# Side-chain changes in a minibinder against an adenylate/guanylate cyclase

The target is an adenylate/guanylate cyclase from Pseudomonadota.

Target sequence: MNTTQQENAVLFADVSGSTRLYEVLGDARAFAAIDRCLSVLRSLTLAHAGRVVKTIGDEVMVVFPDPVSAAQAACEMQMVVSAKPPIDGIHVFIRIGFHYGPVLENDGDIFGDTVNIAARMAEIAQAQQIITTGATVALFPPIMRTGTRTLNSLSIKGKADEIEVREVIWHESEDLTMMVGNTYTSQNSEPLLQLTHLGEEFIVDATHPSITIGRDETANIATKNRSASRMHAKIERRRDKFILVDLSSNGTYVTIKGESEIQLRREEMVLRESGTISLGHPYKKNPSEFIAFSIRNDL

Starting binder sequence: SEEELLRVLLEWARRERKKKRYPFRFLYALYKMVQKGFSPEELLEFIREKAGEDAAETFREVLEEYRRAQ

The predicted pose of the binder on its target:
Amino acid sequence: MNTTQQENAVLFADVSGSTRLYEVLGDARAFAAIDRCLSVLRSLTLAHAGRVVKTIGDEVMVVFPDPVSAAQAACEMQMVVSAKPPIDGIHVFIRIGFHYGPVLENDGDIFGDTVNIAARMAEIAQAQQIITTGATVALFPPIMRTGTRTLNSLSIKGKADEIEVREVIWHESEDLTMMVGNTYTSQNSEPLLQLTHLGEEFIVDATHPSITIGRDETANIATKNRSASRMHAKIERRRDKFILVDLSSNGTYVTIKGESEIQLRREEMVLRESGTISLGHPYKKNPSEFIAFSIRNDL
Amino acid sequence: SEEELLRVLLEWARRERKKKRYPFRFLYALYKMVQKGFSPEELLEFIREKAGEDAAETFREVLEEYRRAQ
Repeated sequence: MNTTQQENAVLFADVSGSTRLYEVLGDARAFAAIDRCLSVLRSLTLAHAGRVVKTIGDEVMVVFPDPVSAAQAACEMQMVVSAKPPIDGIHVFIRIGFHYGPVLENDGDIFGDTVNIAARMAEIAQAQQIITTGATVALFPPIMRTGTRTLNSLSIKGKADEIEVREVIWHESEDLTMMVGNTYTSQNSEPLLQLTHLGEEFIVDATHPSITIGRDETANIATKNRSASRMHAKIERRRDKFILVDLSSNGTYVTIKGESEIQLRREEMVLRESGTISLGHPYKKNPSEFIAFSIRNDL
Repeated sequence: SEEELLRVLLEWARRERKKKRYPFRFLYALYKMVQKGFSPEELLEFIREKAGEDAAETFREVLEEYRRAQ
């Protein structure tokens, strides 16, 4: 048995929105673009004394001997990928997450809590972001910590303590051009989700990152609708996205403006733009009992 | 390499900076050059020579921030 314990920075990087690439470019060209992108990521890993552990679809899992090497490699990955010209007007973007800590290695693969935390950071990351933990940043020399910013704290399943989430700033002043149309900057308003139920308004944002919906009187949005479960649904802010999670017996019915109604059955979805949510029944069956939602970038 | 690090510093110094935050790769290059024994004054003079007085003045403000972070 060749299991060893060591400390590594574990980093995940993946192509953001690969489904859209396939839809727009077609299978062959999308595959080629993704493969070329992953090849660049592998090359930059090796250039920074890292090792590629494995490739998982459109994602690469790599390790570095120290947290600064991981951060520098991540910055170069973002810079090199962002500098690639578009293919038929489509830019390839990546998202990156990493965390430094103890790992168990067996037959070239790595395991442990550090791996799970790093994967979670990558799940939080948006296109063109580099996300890591406060514990990892604490190991940087002080000056380099100023090249990061705190985003939020995150509860990790199975952990008692929250984990500070930080973003590594890789872009220069002109880097913000890519973000002008769909901005996520400290100067722009962070997006918020506005909900209205029976004339009452509710907000999901950075300071109130989740909201519960149901017949239970303790729910944030309480309903008397008998089709609804006591704990029917919840909405969670995950970075700049709002995830609706169905927890009900009868399902949650969602209509995004301009689209057909869909039913969630113990599923989740990303809310977009604006629309309606009906609890336990299609909208048409009881149009006086719905929650309206709208995602806004300002007041 | 040393040449790559200096190039990163020079690229940053030549660009107009209106933000208070500095990119990680720039801070990395600065840290590594100081570790290699370059004084802040030597780096400032390099920037002045290669990119001019305006860039040098902007870089001097960065060096003041660097000292405060120590």

All structures and binding outcomes here are computed predictions, and none has been measured.

## The binder's loop and second helix

Trial 1 makes the change K19->R in the binder's loop, where lysine only grazes target E172. The variant scores about level with the starting design, which remains the running best. Arginine brushes target E174 and T177 instead, apparently exchanging one marginal contact for others.

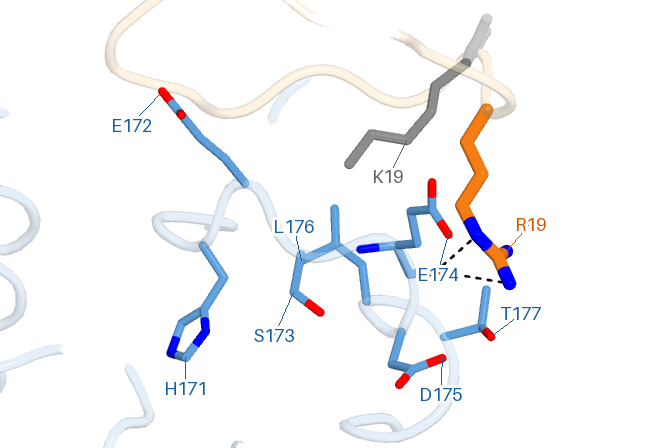
K19->R near target E172, E174 and T177, with the old side chain in gray, the new one in orange and target residues in blue. Throughout, dashed lines are the polar contacts of just the one model drawn; only those that persist from model to model count as bonds in the text.

Trial 2 tests L27->K in helix 2, where leucine rests against target I143. The variant is predicted to bind worse and is dropped. It cannot be placed reliably, but a charged group probably suits this nonpolar contact poorly.

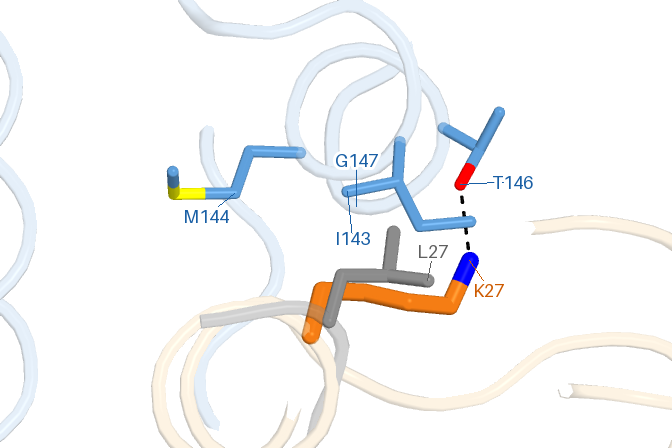
L27->K beside target I143, M144, T146 and G147.

Trial 3 pairs K19->L with F24->D. Binder K19 grazes target E172, while F24, in helix 2, sits among target A71, Q72, C75, F140, M144 and V168 and forms a backbone hydrogen bond with I169. The pair scores far below the running best. Its pose is uncertain; burying a carboxylate in a largely hydrophobic pocket is a plausible cause, although neither change is tested alone.

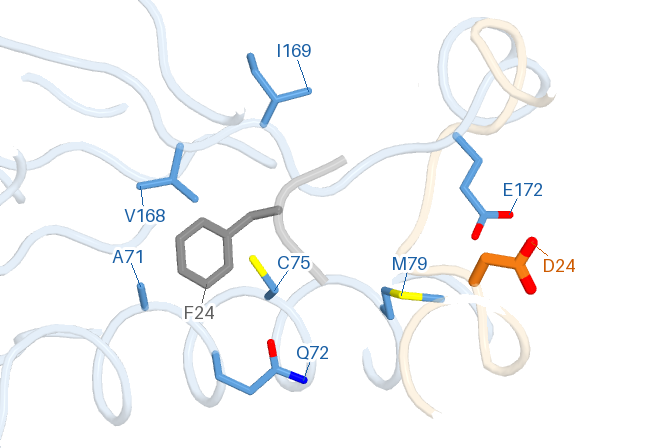
F24->D, laid onto the earlier design's pose, near target A71, Q72, C75 and V168.

Trial 4 combines R21->W in the loop with R25->I in helix 2. Binder R21 hydrogen-bonds to the backbone of target T148, and R25 lies against target M79. Predicted binding is worse, and no dependable pose emerges. The loss of either arginine's contact, or of their positive charge, could be responsible.

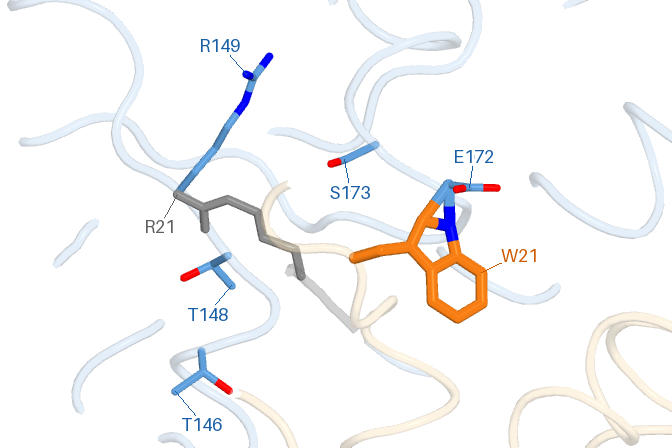
R21->W near target T146, T148 and R149.

Trial 5 introduces R25->F and L27->H at helix 2 positions that touch target M79 and I143, respectively. This design is predicted to bind far worse. Its contacts cannot be assigned, and the cost may come from a polar histidine beside target I143, a rigid ring replacing arginine, or both.

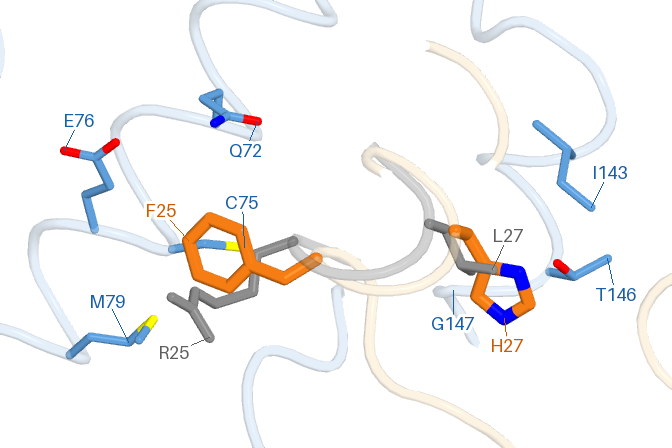
R25->F and L27->H with target E76, M79, I143 and T146.

## Contacts with target E172 and the region around I143

Trial 6 makes the change R17->S in helix 1, where arginine forms a salt bridge with target E172. Predicted binding is essentially unchanged, and R17 is retained. Serine only skims target E172 and E174, so this salt bridge seems to contribute little.

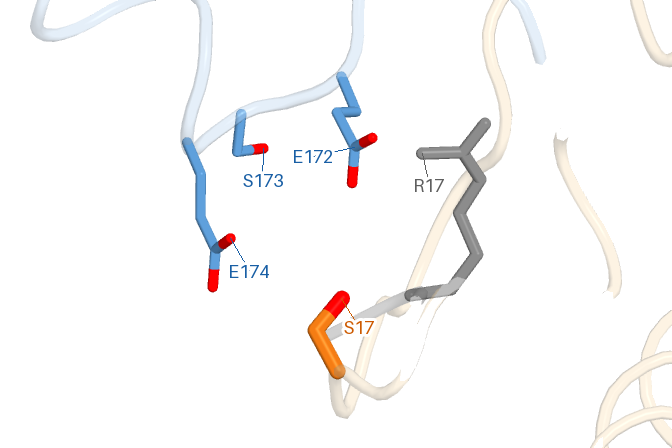
R17->S near target E172, S173 and E174.

Trial 7 tests Y31->W in helix 2, where tyrosine covers target P141, I143 and M144. The variant scores on a par with the running best and is not adopted. Tryptophan keeps the contacts with P141 and M144 but loses I143, suggesting that this surface accepts a larger ring without rewarding it.

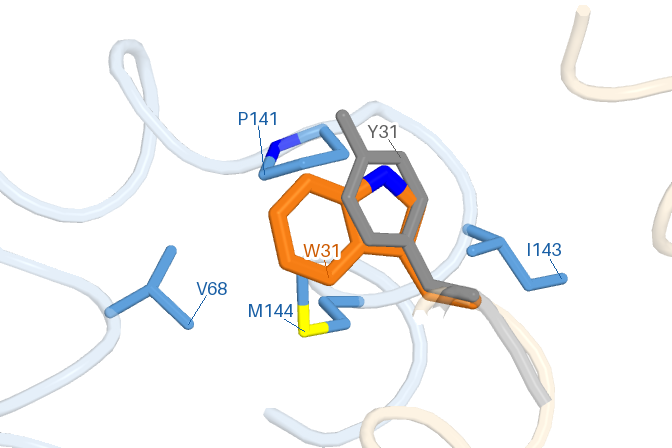
Y31->W beside target P141, I143 and M144, with the old binder laid onto the new pose.

Trial 8 places F24->L in the pocket formed by target A71, Q72, C75, F140, M144 and V168. The variant is predicted to bind about equally well, so F24 stays. Leucine preserves the backbone bond to target I169 and all the packing except that with Q72. The pocket appears to need a hydrophobic occupant, though not necessarily an aromatic one.

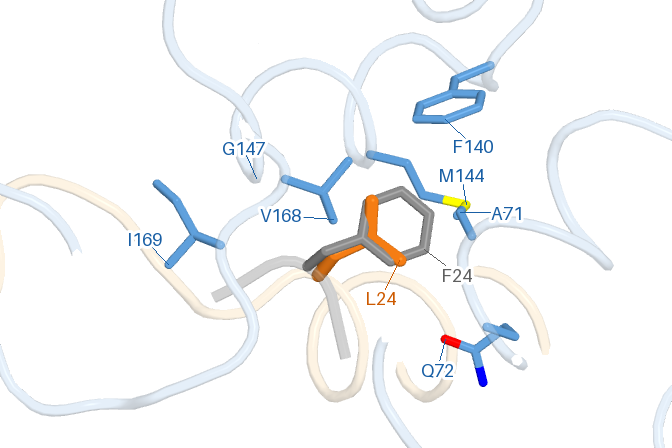
F24->L among target A71, F140, M144, V168 and I169.

Trial 9 joins Y22->L in the loop with Y66->E in helix 4. Binder Y22 lightly touches target T146 and G147, and Y66 leans on target I143. The design scores below the running best and has no reliable pose. A charge beside I143 may be unfavorable, but the loop change could also contribute.

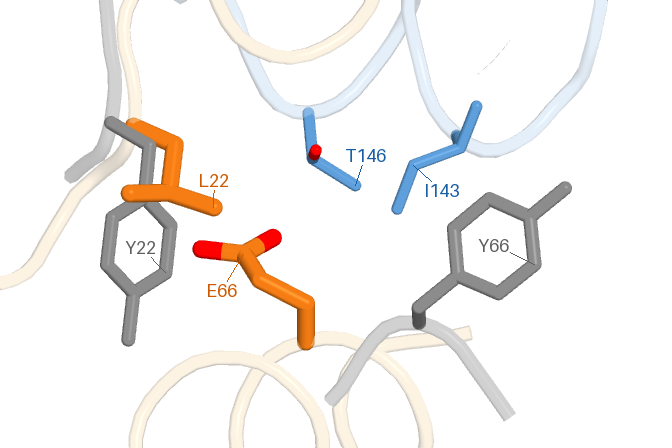
Y66->E and Y22->L, laid onto the earlier design's pose, with target I143 and T146.

Trial 10 makes the change L27->F, replacing the helix 2 leucine that touches target I143. The variant is predicted to bind better and becomes the running best. Phenylalanine retains I143 and reaches target T146 and G147, while binder P23 gains contact with target I169. A larger nonpolar side chain probably covers this patch more fully, which also fits the poorer results with lysine and with the histidine-containing pair.

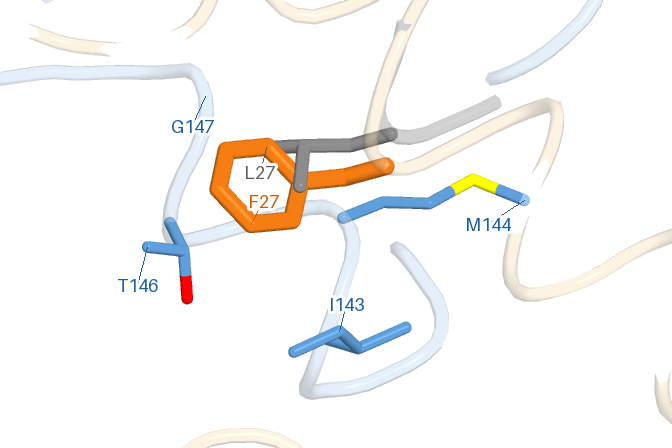
L27->F beside target I143, M144, T146 and G147.

## The binder's loop and the helices on either side

Trial 11 adds R21->A to the F27 design, in which this loop arginine hydrogen-bonds to the backbone of target T146 and T148 and touches I169. The result scores about the same and is not carried forward. Alanine meets target M178 instead, so the arginine's contacts seem either dispensable or offset by the new one.

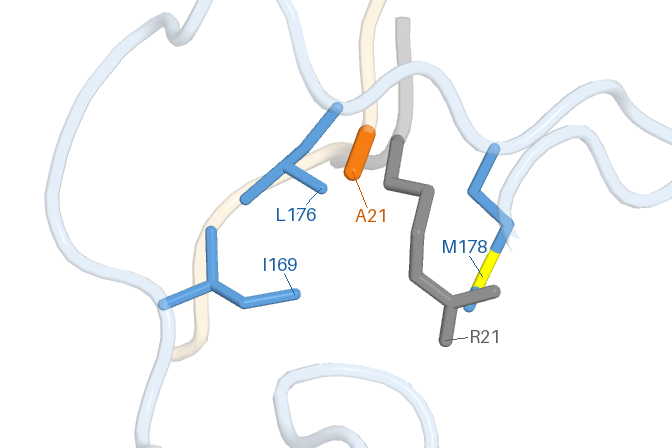
R21->A with target I169, L176 and M178, the old binder being laid onto the new pose.

Trial 12 tests Y28->I in helix 2, where tyrosine lies across target V68, Q72 and M144. Predicted binding is far worse. The new pose is uncertain, but a shorter, branched side chain probably cannot span the surface that tyrosine covers.

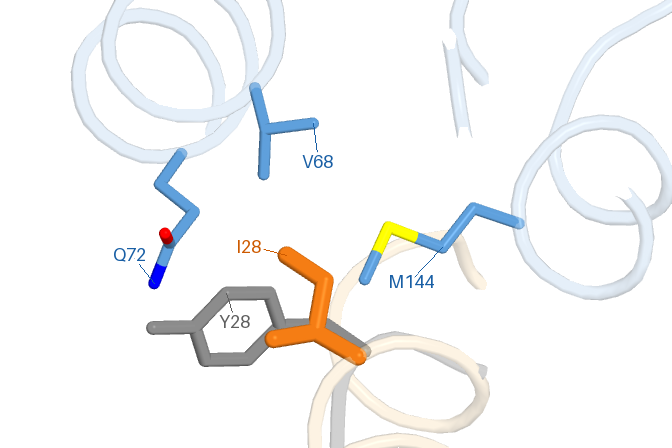
Y28->I beside target V68, Q72 and M144.

Trial 13 reverses a helix 1 charge with R15->E, at a residue that forms a salt bridge with target E172. The variant scores below the running best. Glutamate finds no stable partner, binder W12 loses target E172, and binder P23 loses target I169. Repulsion from E172 may explain why this change is costly when the neutral replacement of binder R17 is not.

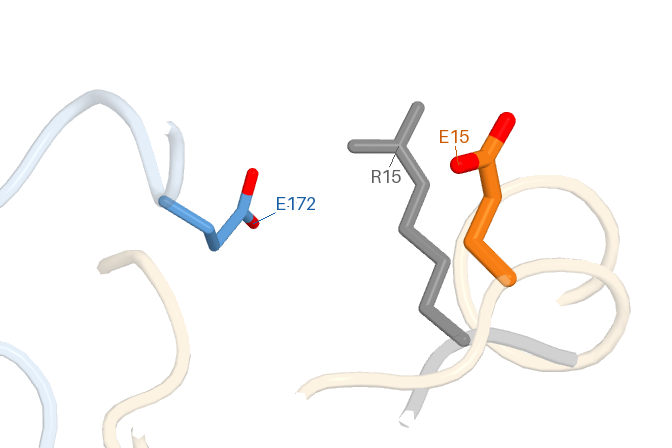
R15->E with target E172.

Trial 14 combines R25->S with the reversion F27->L, both in helix 2. Binder R25 touches target M79, and F27 covers target I143, T146 and G147. The pair is predicted to bind worse. Serine hydrogen-bonds to target Q72, and leucine contacts target I143, M144 and T146. Binder R15 gains packing against target E172, but binder R21 and P23 both lose target I169. Trial 10 suggests that the reversion accounts for at least part of the decline; the effect of serine is unresolved.

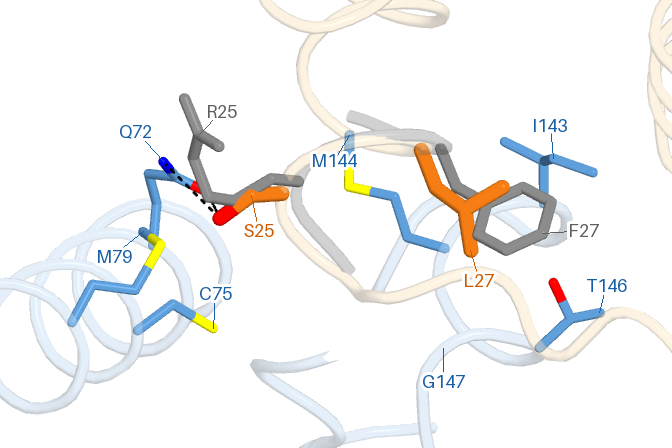
F27->L and R25->S with target Q72, M79, I143, M144 and T146.

Trial 15 makes the change L30->M in helix 2, where leucine just reaches target I143. It scores below the running best. Methionine has no persistent target contact, and so small a difference does not readily explain the result.

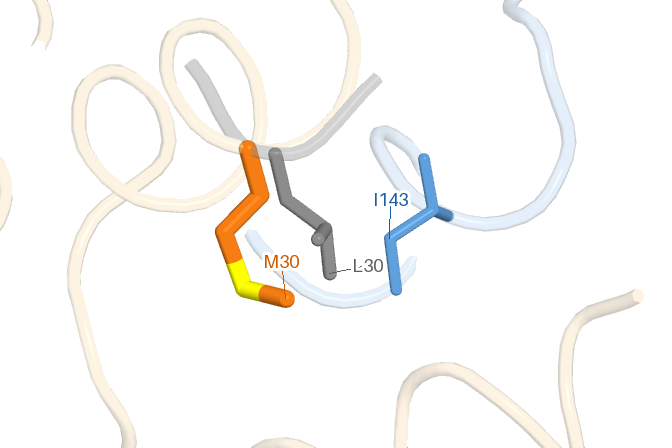
L30->M near target I143.

Trial 16 pairs E16->R in helix 1 with A29->S in helix 2, neither original residue being in steady contact with the target. The design is predicted to bind far better and becomes the running best. The new residues also lack steady contacts, but the pose shifts: binder L9 now meets target I143, and binder L10 meets target P142 and I143. Binder W12, Y66 and A69 lose target E172, I143 and P142, respectively. The benefit is probably indirect and cannot be assigned to either change alone.

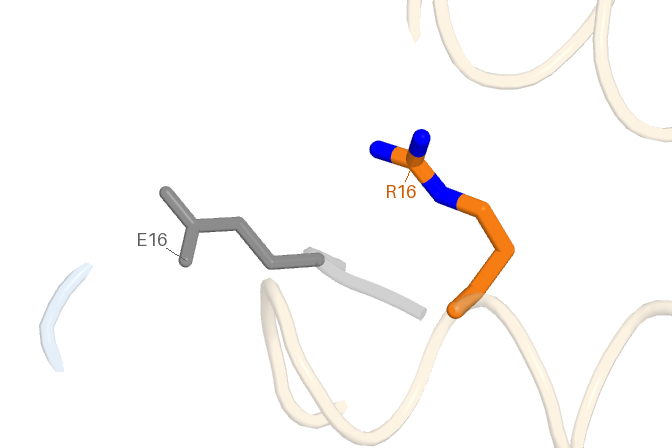
E16->R, with the old binder laid onto the new pose and no target residue close enough to draw.

Trial 17 applies Y22->T and Y28->H to this design. Loop residue Y22 grazes target T146, G147 and I169, while Y28 in helix 2 covers target V68, Q72 and M144. The variant scores far below the running best and is dropped. Threonine keeps the same light contacts; histidine retains Q72 and M144 and adds a hydrogen bond to Q72, but loses V68. Binder R25 also loses a salt bridge with target E76, and binder R21 approaches the like-charged target R149. Reduced coverage at position 28 would agree with trial 12, although the two changes are not separated.

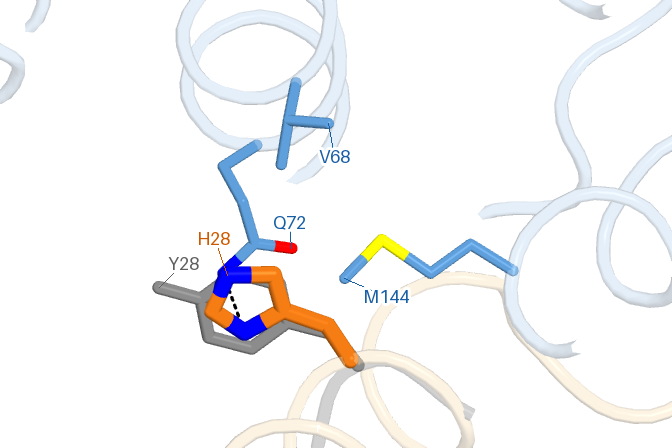
Y28->H beside target V68, Q72 and M144.

## The whole interface

The best design overall comes from trial 16 and carries E16->R, L27->F and A29->S. It is predicted to bind far better than the starting design, and its interface is modelled with confidence.

Final binder sequence: SEEELLRVLLEWARRRRKKKRYPFRFFYSLYKMVQKGFSPEELLEFIREKAGEDAAETFREVLEEYRRAQ

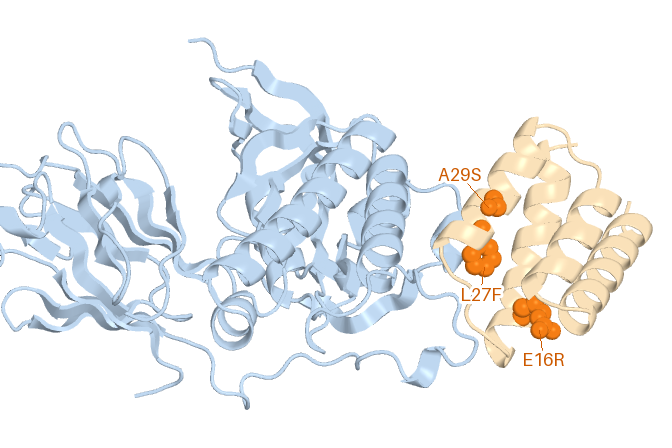
The final complex, with the target in pale blue, the binder in pale orange and side chains that differ from the start as orange spheres.

The predictions favor a hydrophobic, largely aromatic face on binder helix 2. Position 24 needs a nonpolar side chain, phenylalanine or leucine, for the pocket around target C75, F140 and V168. Position 27 does best with phenylalanine against target I143, T146 and G147. Position 28 favors tyrosine across target V68, Q72 and M144, and position 31 accepts tyrosine or tryptophan over target P141 and M144.

Around this core, the best model places binder L9 and L10 against target I143, binder P23 against target W170, and binder K20 and R25 in salt bridges with target E174 and E76, respectively. The individual value of these contacts is untested. The predictions also favor retaining binder R15 and L30 and keeping R16 and S29 together. They argue against lysine at binder position 27, glutamate at 15 and smaller side chains at 28 and, less certainly because the changes are paired, against an acid at 24 or replacement of R25.